Scientist: A tyrosine on a strand, beside a helical face rich in leucine and arginine, marks this site on an Rrf2 family transcriptional regulator from Paenibacillus.

The target sequence is MTTPGNQHPSTPKRLGYALQTLILLSRHQDGVCPSCNMAESIESQAALLRRILARLASHGLVEAKEGRDGGYRLAKPPEAITIADVYVAMQVEEPLTRGLIDSTSSGMFGQEMQAVFAGLTEDLERRLLDGLRRQTVADLIRSLECHTRAAR

The starting antibody Fv is VH: QVQLQESGPGLVKPSETLSLTCTVSGGSINFVFLSWIRQPPGKGLEWIGYIFGSEITDYNPSLKSRVTISVDTAKNQFSLNLNSVTAADTAVYYCARGLWIYDREKGTIELTPVWGQGTPVTVSS VL: DIVMTQSPLSLPVTPGEPASMSCRSSQSLLDEFGNNLLDWYLQKPGQSPQLLIYLASNRASGVSDRFSGSGSGTNFTLKISRVEAEDVGVYYCMQDLEDPVTFGPGTKVDIK

Predicted complex (target, then binder):
């Protein structure tokens, strides 16, 4: 019987919340786009947001400091944070990979298939990460097209 | 050293709005977790809600229809408004500020909460 | 909401002796990263709560090594290896896994 009533975001949703949080930190540090308010897009409990920030900090993607100028901020420029970095920090489990491994039995044939599927899943993960390394938080910010409407 | 101090009226009439302010000294209020917690007389602690980034809020569902938490960055303060109070809202009200800090020497994360001293509020005619 | 319970609700102690108290949650407090989101606070008479233990077993900065936390999932324990007079107060467990954040009813520790 699975645990009843627990409402943790799925692994894929954690990545999305983490990326939105990094964008929020980047924009509000600069004050560049007040009209592109991200607050509505991060519907999360305080507890989840705290865990995401702590995890990002432990992987060197955000920093948290005490004192007058303290708080959470990006630890690197958004150009230096790849989507793969965030993916790894959030411990995203790929559902296909999990399904392949979980389908195998403990018998001799199942152990052999588990080795075969481990190779396949390693290849799939590598290809996924290679793709995610090509994009950065800065790329996501640019995609938002957050422009002031003031004419010059 | 970060310090928090609650301020506001100690006596509020039923059906009115309770308004409290927390002044933060020696620390930022941007991109930290800013919370309100209350403790009715002789009872335990009840979380009211939080605000992060001046805009991201979450509130205890039992209070959500009546509560607003907001930030005044210019004054380095954050505030609690609780509408339509009754005697059940009589409590000591605490503000709190929290961060998770990565301790590179231990390789672990560390919670660093700071609480205010608390301010008693009585709801009475 | 996650319901937190504590036992005993009242714990008379003798200085120099060990003390132990427990906290249970209505559902597992393990998060997706393997951490138990359970904190222990002490509220001394006339003071605001102060953090003792976070993530079930980590002592907060400045907390005596006489305090230790243990447990996982739904069952947690706080131990004091040798009670001192300044340990008097109410000990609250708190879950931070889901909103609303909820506290246990407290264990009141008094000197006998």
């Amino acid at each position: 019987m699975t645990t009843p009533g627990n409402q943790h975001p799925s692994t894929p949703k954690r990545l999305g919340y983490a990326l939105q949080t990094l964008i929020l930190l980047s924009r509000h540090q600069d004050g560049v786009c007040p009209s592109c308010n991200m607050a509505e897009s991060i519907e999360s409990q305080a507890a989840l947001l705290r865990r995401i920030l702590a995890r990002l900090a432990s992987h060197g993607l955000v920093e948290a400091k005490e004192g007058r100028d303290g708080g959470y901020r990006l630890a690197k420029p958004p150009e230096a944070i790849t989507i793969a970095d965030v993916y790894v920090a959030m411990q995203v489990e790929e559902p296909l990979t999990r399904g392949l491994i979980d389908s195998t039995s403990s018998g001799m044939f199942g152990q052999e298939m588990q080795a075969v599927f481990a190779g396949l899943t390693e290849d799939l993960e590598r290809r996924l990460l290679d793709g995610l390394r090509r994009q950065t938080v800065a790329d996501l910010i640019r995609s938002l097209e957050c422009h002031t409407r003031a004419a010059r | 050293q970060v310090q928090l101090q609650e301020s506001g009226p100690g006596l509020v009439k039923p059906s009115e709005t309770l308004s409290l302010t927390c002044t933060v000294s020696g620390g930022s209020i941007n991109f930290v977790f800013l919370s309100w917690i209350r403790q009715p007389p002789g009872k335990g602690l009840e979380w009211i809600g939080y605000i992060f980034g001046s805009e991201i809020t979450d509130y205890n569902p039992s209070l959500k229809s009546r509560v607003t938490i907001s930030v005044d960055t210019a004054k380095n303060q954050f505030s609690l408004n609780l509408n339509s109070v009754t005697a059940a809202d009589t409590a000591v009200y605490y503000c709190a500020r929290g961060l998770w800090i990565y301790d590179r020497e231990k390789g672990t994360i560390e919670l660093t909460p700071v609480w205010g001293q608390g301010t008693p509020v009585t709801v009475s005619s | 909401d996650i319901v937190m319970t504590q036992s005993p609700l009242s714990l008379p102690v003798t200085p120099g002796e060990p003390a132990s108290m427990s906290c249970r949650s209505s559902q597992s407090l393990l998060d997706e990263f393997g951490n138990n989101l359970l904190d222990w606070y002490l509220q001394k008479p006339g003071q605001s709560p102060q953090l003792l233990i976070y993530l079930a077993s980590n002592r907060a900065s400045g907390v005596s090594d006489r305090f230790s936390g243990s447990g996982s999932g739904t069952n947690f324990t706080l131990k004091i290896s040798r009670v001192e007079a300044e340990d008097v107060g109410v000990y609250y467990c708190m879950q931070d896994l889901e909103d609303p954040v909820t506290f246990g009813p407290g264990t009141k520790v008094d000197i006998k």

Colleague: That is target Y72. I'll call the antibody's heavy and light chains HC and LC, each numbered sequentially. Every structure and binding effect here is computed, not measured.

Scientist: How should HC Y102W rank against the starting design?

Colleague: Level with it, by prediction. Either ring at this CDR-H3 position rests on target helix residues A57 and S58, so the larger one finds no new partner. The start remains our incumbent, the best design so far.

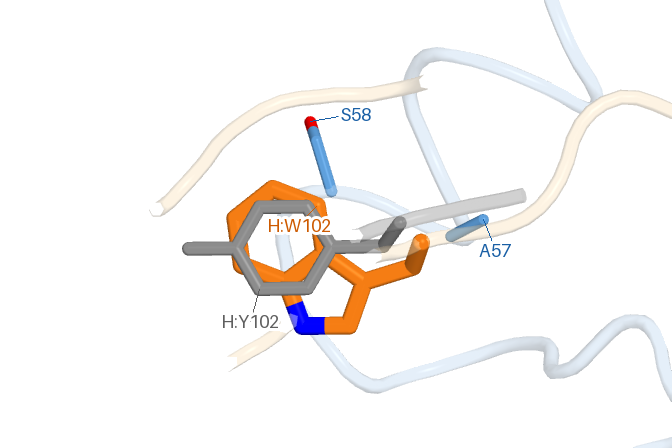
HC Y102W beside target A57 and S58, with the old side chain gray, the new one orange and target residues blue. These views use one predicted model apiece and draw its polar contacts as dashes; the text counts only contacts that most of the models share.

Scientist: What would you expect from LC D96S?

Colleague: Roughly unchanged binding. This CDR-L3 aspartate forms a salt bridge with target R50, whereas serine hydrogen-bonds to it through the backbone. The charge pair seems dispensable here.

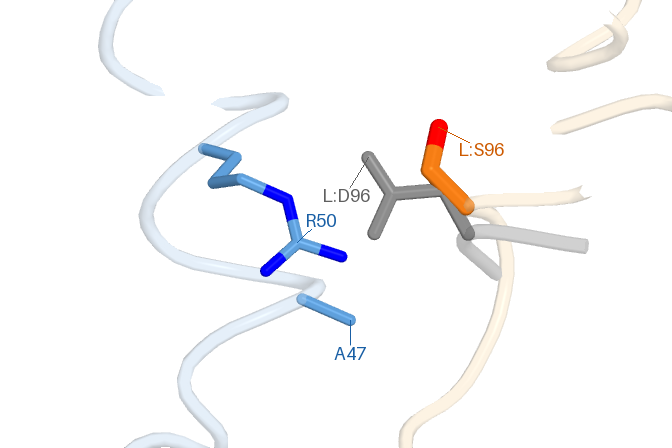
LC D96S with target A47 and R50.

Scientist: What does LC D99G do to affinity?

Colleague: Nothing meaningful, in the prediction. The aspartate, also in CDR-L3, only grazes target A46 and A47, and glycine still brushes A47. There is apparently little to lose.

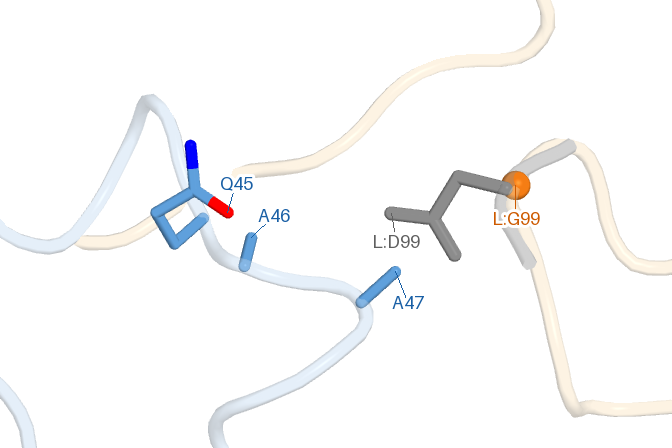
LC D99G near target Q45, A46 and A47.

Scientist: How does HC F31G fare?

Colleague: Far worse, as modelled. The CDR-H1 phenylalanine nestles against target L24, L25, H28 and Y72, and makes a backbone hydrogen bond with Y72. With glycine, no reliable pose emerges. Removing the ring probably uncovers that hydrophobic patch and loosens the loop.

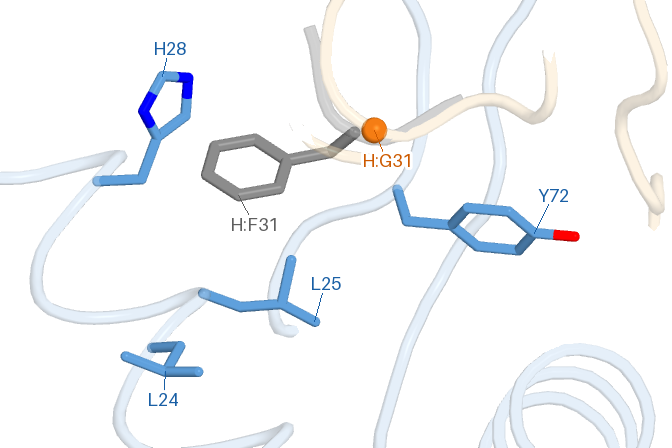
HC F31G with target L24, L25, H28 and Y72.

Scientist: Would HC R97I+I101M leave binding unaffected?

Colleague: No, predicted binding drops. In CDR-H3, R97 forms a salt bridge with target E66, while I101 lies against target A64 and E66. The variant cannot be placed with confidence. Losing the charge pair is a plausible cause, but this step cannot separate the mutations.

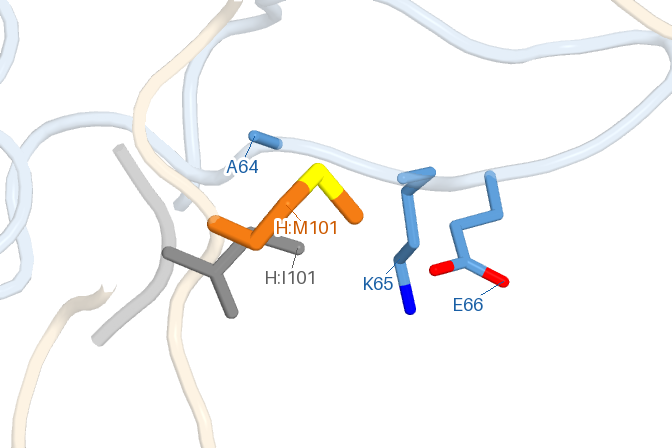
HC I101M with target A64, K65 and E66.

Scientist: Does HC F33L retain less affinity than the incumbent?

Colleague: Yes, far less is predicted. This CDR-H1 ring sits among target L49, R50, L53 and Y72, and the leucine variant has no dependable pose. Hydrophobicity alone seems insufficient, and the broad, flat ring may be what fits.

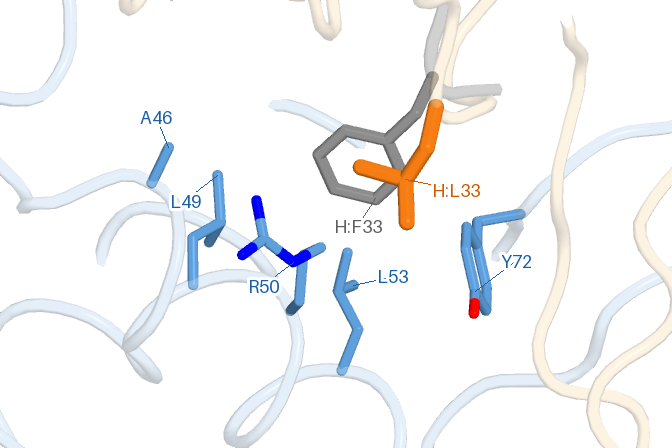
HC F33L with target A46, L49, R50, L53 and Y72.

Scientist: Where does HC I56G+LC L97I rank?

Colleague: About level in the predictions. HC I56, in CDR-H2, touches target A39 and I42, while glycine holds no lasting contact. In CDR-L3, isoleucine keeps the backbone hydrogen bond to target R51 and adds contact with target H8. The changes may offset each other, or both may be minor.

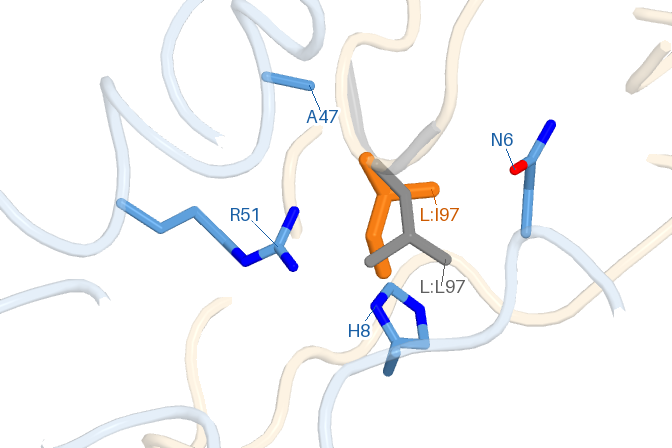
LC L97I with target N6, H8, A47 and R51.

Scientist: What should I expect with LC D99Y?

Colleague: Expect much the same binding. Tyrosine reaches target Q45, where aspartate only skimmed A46 and A47, and nearby HC contacts reshuffle. With glycine also tolerated, this position looks permissive.

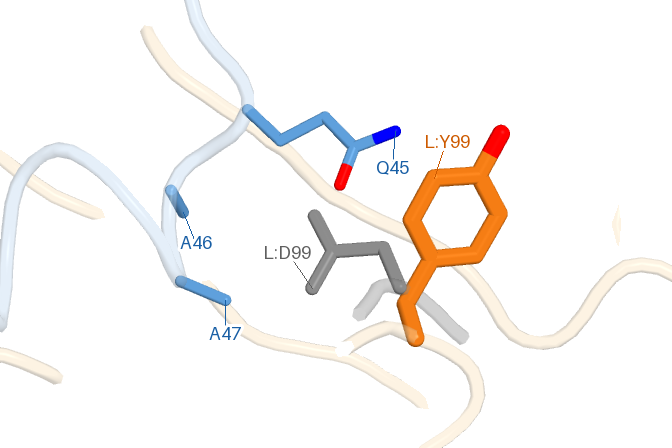
LC D99Y near target Q45, A46 and A47.

Scientist: What is the effect of HC I29V+I101V?

Colleague: Computed affinity holds steady. Neither residue at CDR-H1 position 29 engages the target consistently. Valine at 101 loses target E66 and barely reaches A64, so full contact there seems unnecessary in this pose.

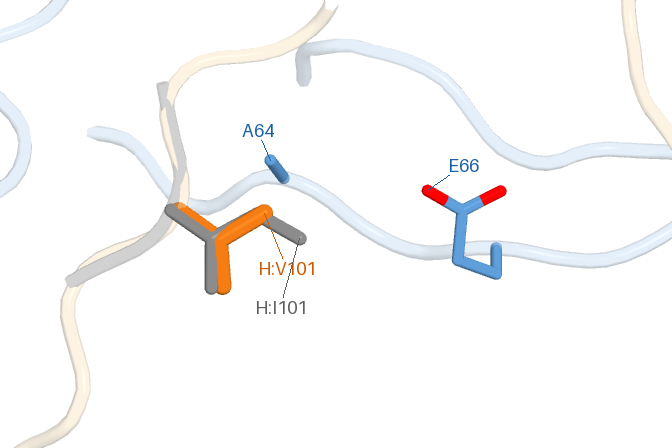
HC I101V with target A64 and E66.

Scientist: How does HC S28D compare?

Colleague: About equally, as modelled. In CDR-H1, aspartate gives up serine's hydrogen bond to the backbone of target G70, but still touches it and keeps the backbone bond with target G67. Main-chain bonding may explain the tolerance. The start is still the incumbent.

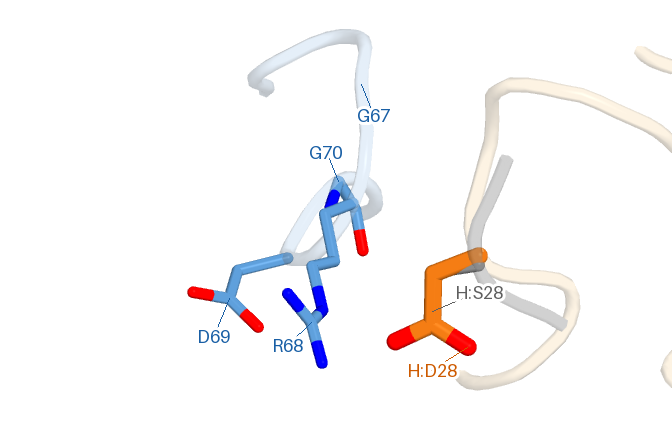
HC S28D beside the target loop G67, R68, D69 and G70.

Scientist: Is binding indifferent to LC D31W?

Colleague: No, predicted binding rises, and this becomes the incumbent. The CDR-L1 aspartate forms a salt bridge with target R51, whereas tryptophan lies against both R51 and A54. An indole can cover arginine's long side chain and a neighbouring methyl group, which may outweigh the lost charge pair.

The pose also shifts, so the gain may not be local. HC F33 reaches target A46, HC I56 reaches target L49, and HC E55 makes a backbone bond with target I42, while HC S28 leaves target G67 and G70.

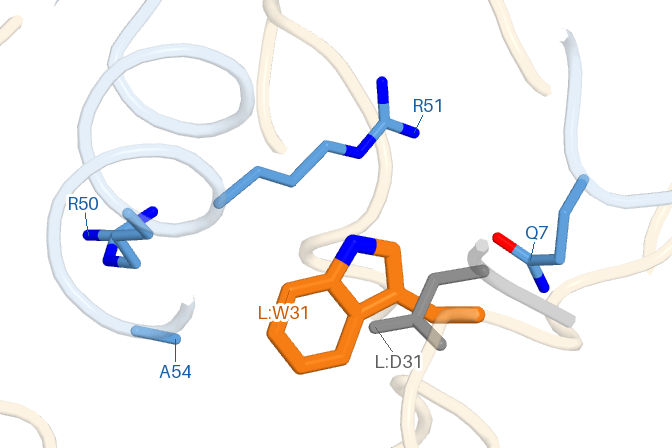
LC D31W with target Q7, R50, R51 and A54, the old binder laid onto the new pose.

Scientist: Does HC Y50L hold less affinity than this new incumbent?

Colleague: Yes, less is predicted. The CDR-H2 tyrosine now hydrogen-bonds to the backbone of target S44 and A46 and leans on Q45 and A46. Leucine keeps only the A46 contact, and its lack of a hydroxyl probably contributes to the drop.

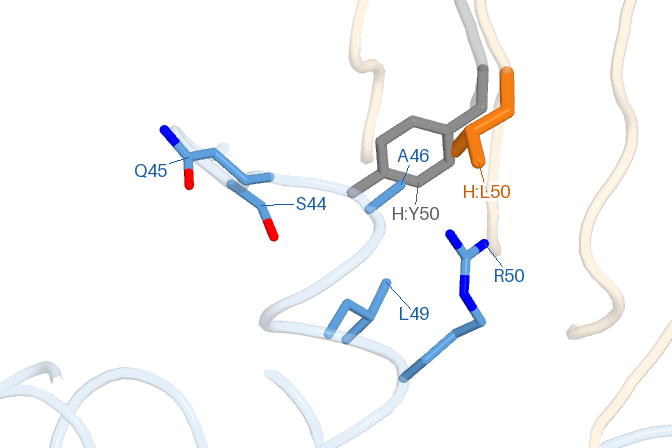
HC Y50L with target S44, Q45, A46, L49 and R50.

Scientist: How should HC I56A be ranked?

Colleague: Far below the incumbent, by prediction. Isoleucine now sits against target L24, I42 and L49, and alanine yields no trustworthy pose. Glycine is tolerated here in the earlier paired step, so I infer that the shifted pose depends more on this hydrophobic bulk.

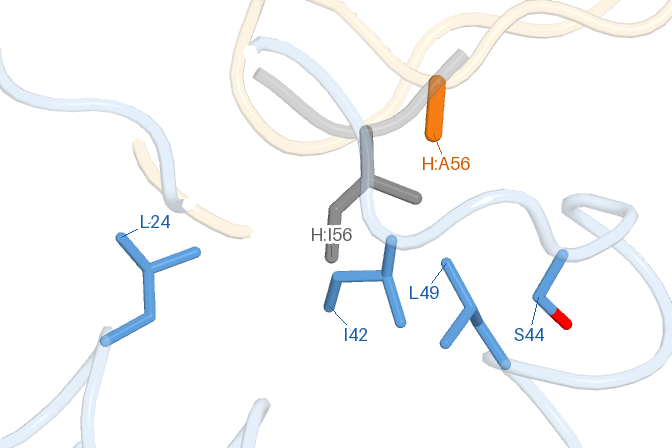
HC I56A with target L24, I42, S44 and L49.

Scientist: What would you expect of HC I101P?

Colleague: Weaker binding, likely. Proline abandons target A64 and E66 and just grazes A54, while HC Y50 loses its bond to target S44. Since valine's reduced contact is tolerated in the starting design, proline's backbone constraint on CDR-H3 may be the larger problem.

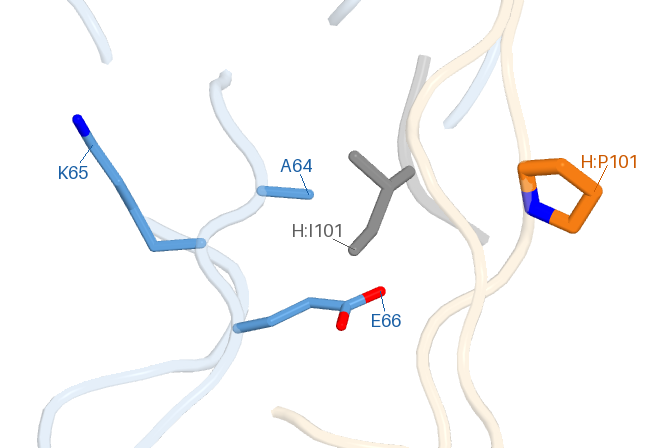
HC I101P with target A64, K65 and E66.

Scientist: What does HC G27E+D58N do to affinity?

Colleague: It sharply lowers predicted affinity. In CDR-H1, glycine hardly meets target G67 and R68, while glutamate hydrogen-bonds to G67's backbone. In CDR-H2, asparagine loses aspartate's contacts with target S44 and Q45 and only skims A46. HC Y50 also loses Q45. That edge may be loosening, but neither mutation can be blamed alone.

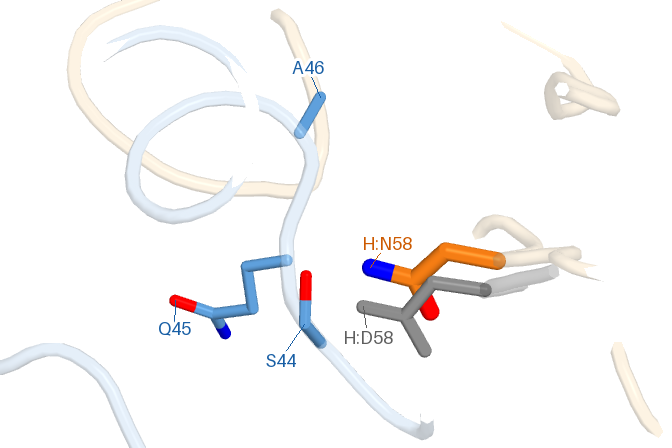
HC D58N with target S44, Q45 and A46.

Scientist: How does HC G27Q+Y102W fare?

Colleague: Better, as modelled, so both mutations join LC D31W in the incumbent. Glutamine adds a hydrogen bond to target G67's backbone, and tryptophan covers target A57 and S58 as tyrosine does. Neither earns sole credit: Y102W alone is neutral in the starting design but untested alone in this one, and glutamate also bonds to G67 in a pair that fares far worse.

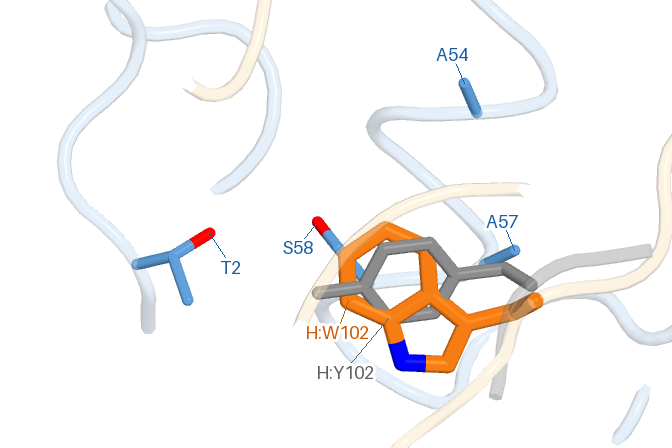
HC Y102W with target T2, A54, A57 and S58.

Scientist: Would HC W102Q leave binding as it is?

Colleague: No, predicted binding falls steeply. Glutamine leaves target A57 and S58, making only glancing contact with A64 and Y72. The pose shifts, and HC G26 and Y50 lose hydrogen bonds to the target backbone. Since tyrosine and tryptophan both serve, an aromatic ring probably steadies CDR-H3 against this helix.

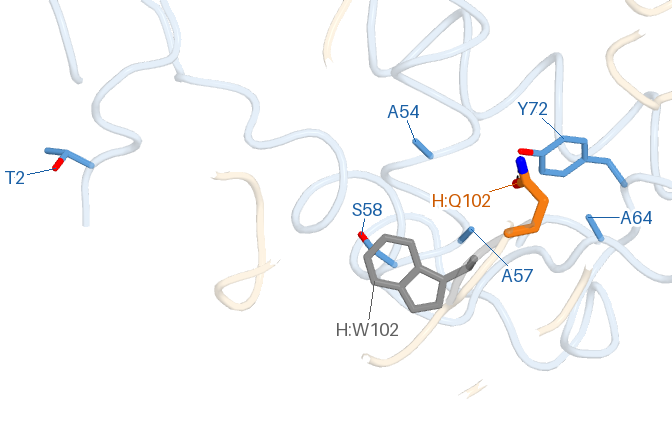
HC W102Q with target T2, A54, A57, S58, A64 and Y72.

Scientist: Which design comes out best overall?

Colleague: The one carrying LC D31W+HC G27Q+HC Y102W. It is predicted to bind far better than the start, with moderate confidence in the modelled interface.

Its sequence is VH: QVQLQESGPGLVKPSETLSLTCTVSGQSINFVFLSWIRQPPGKGLEWIGYIFGSEITDYNPSLKSRVTISVDTAKNQFSLNLNSVTAADTAVYYCARGLWIWDREKGTIELTPVWGQGTPVTVSS VL: DIVMTQSPLSLPVTPGEPASMSCRSSQSLLWEFGNNLLDWYLQKPGQSPQLLIYLASNRASGVSDRFSGSGSGTNFTLKISRVEAEDVGVYYCMQDLEDPVTFGPGTKVDIK

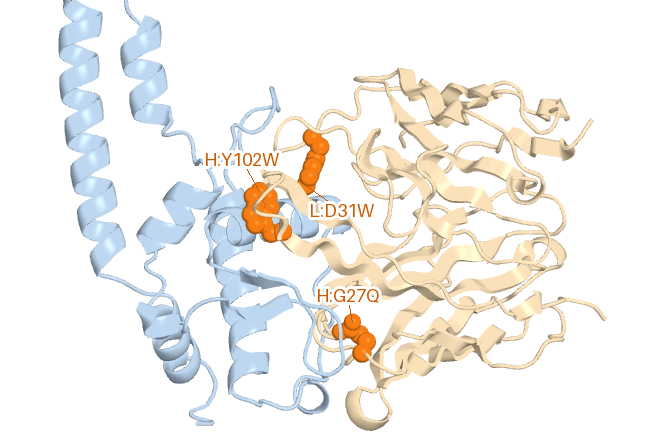
The whole final complex, with the target pale blue, the binder pale orange and side chains that differ from the start as orange spheres.

Scientist: So what does this target want from a binder?

Colleague: The predictions favor aromatic coverage: phenylalanines at HC 31 and 33 around target Y72 and the neighbouring leucines, a large ring at HC 102 over target A57 and S58, and tryptophan at LC 31 against target R51 and A54. In the resulting pose, they favor tyrosine at HC 50 for backbone hydrogen bonds and isoleucine at HC 56 near target L49. HC Q27, R97 and D58 are worth keeping, though their evidence comes only from paired mutations.

HC 28 and LC 96 and 99 look tolerant, at least in the starting pose. The predictions argue against replacing those aromatics with smaller side chains, trimming HC 56 once the pose has shifted, or putting proline at HC 101.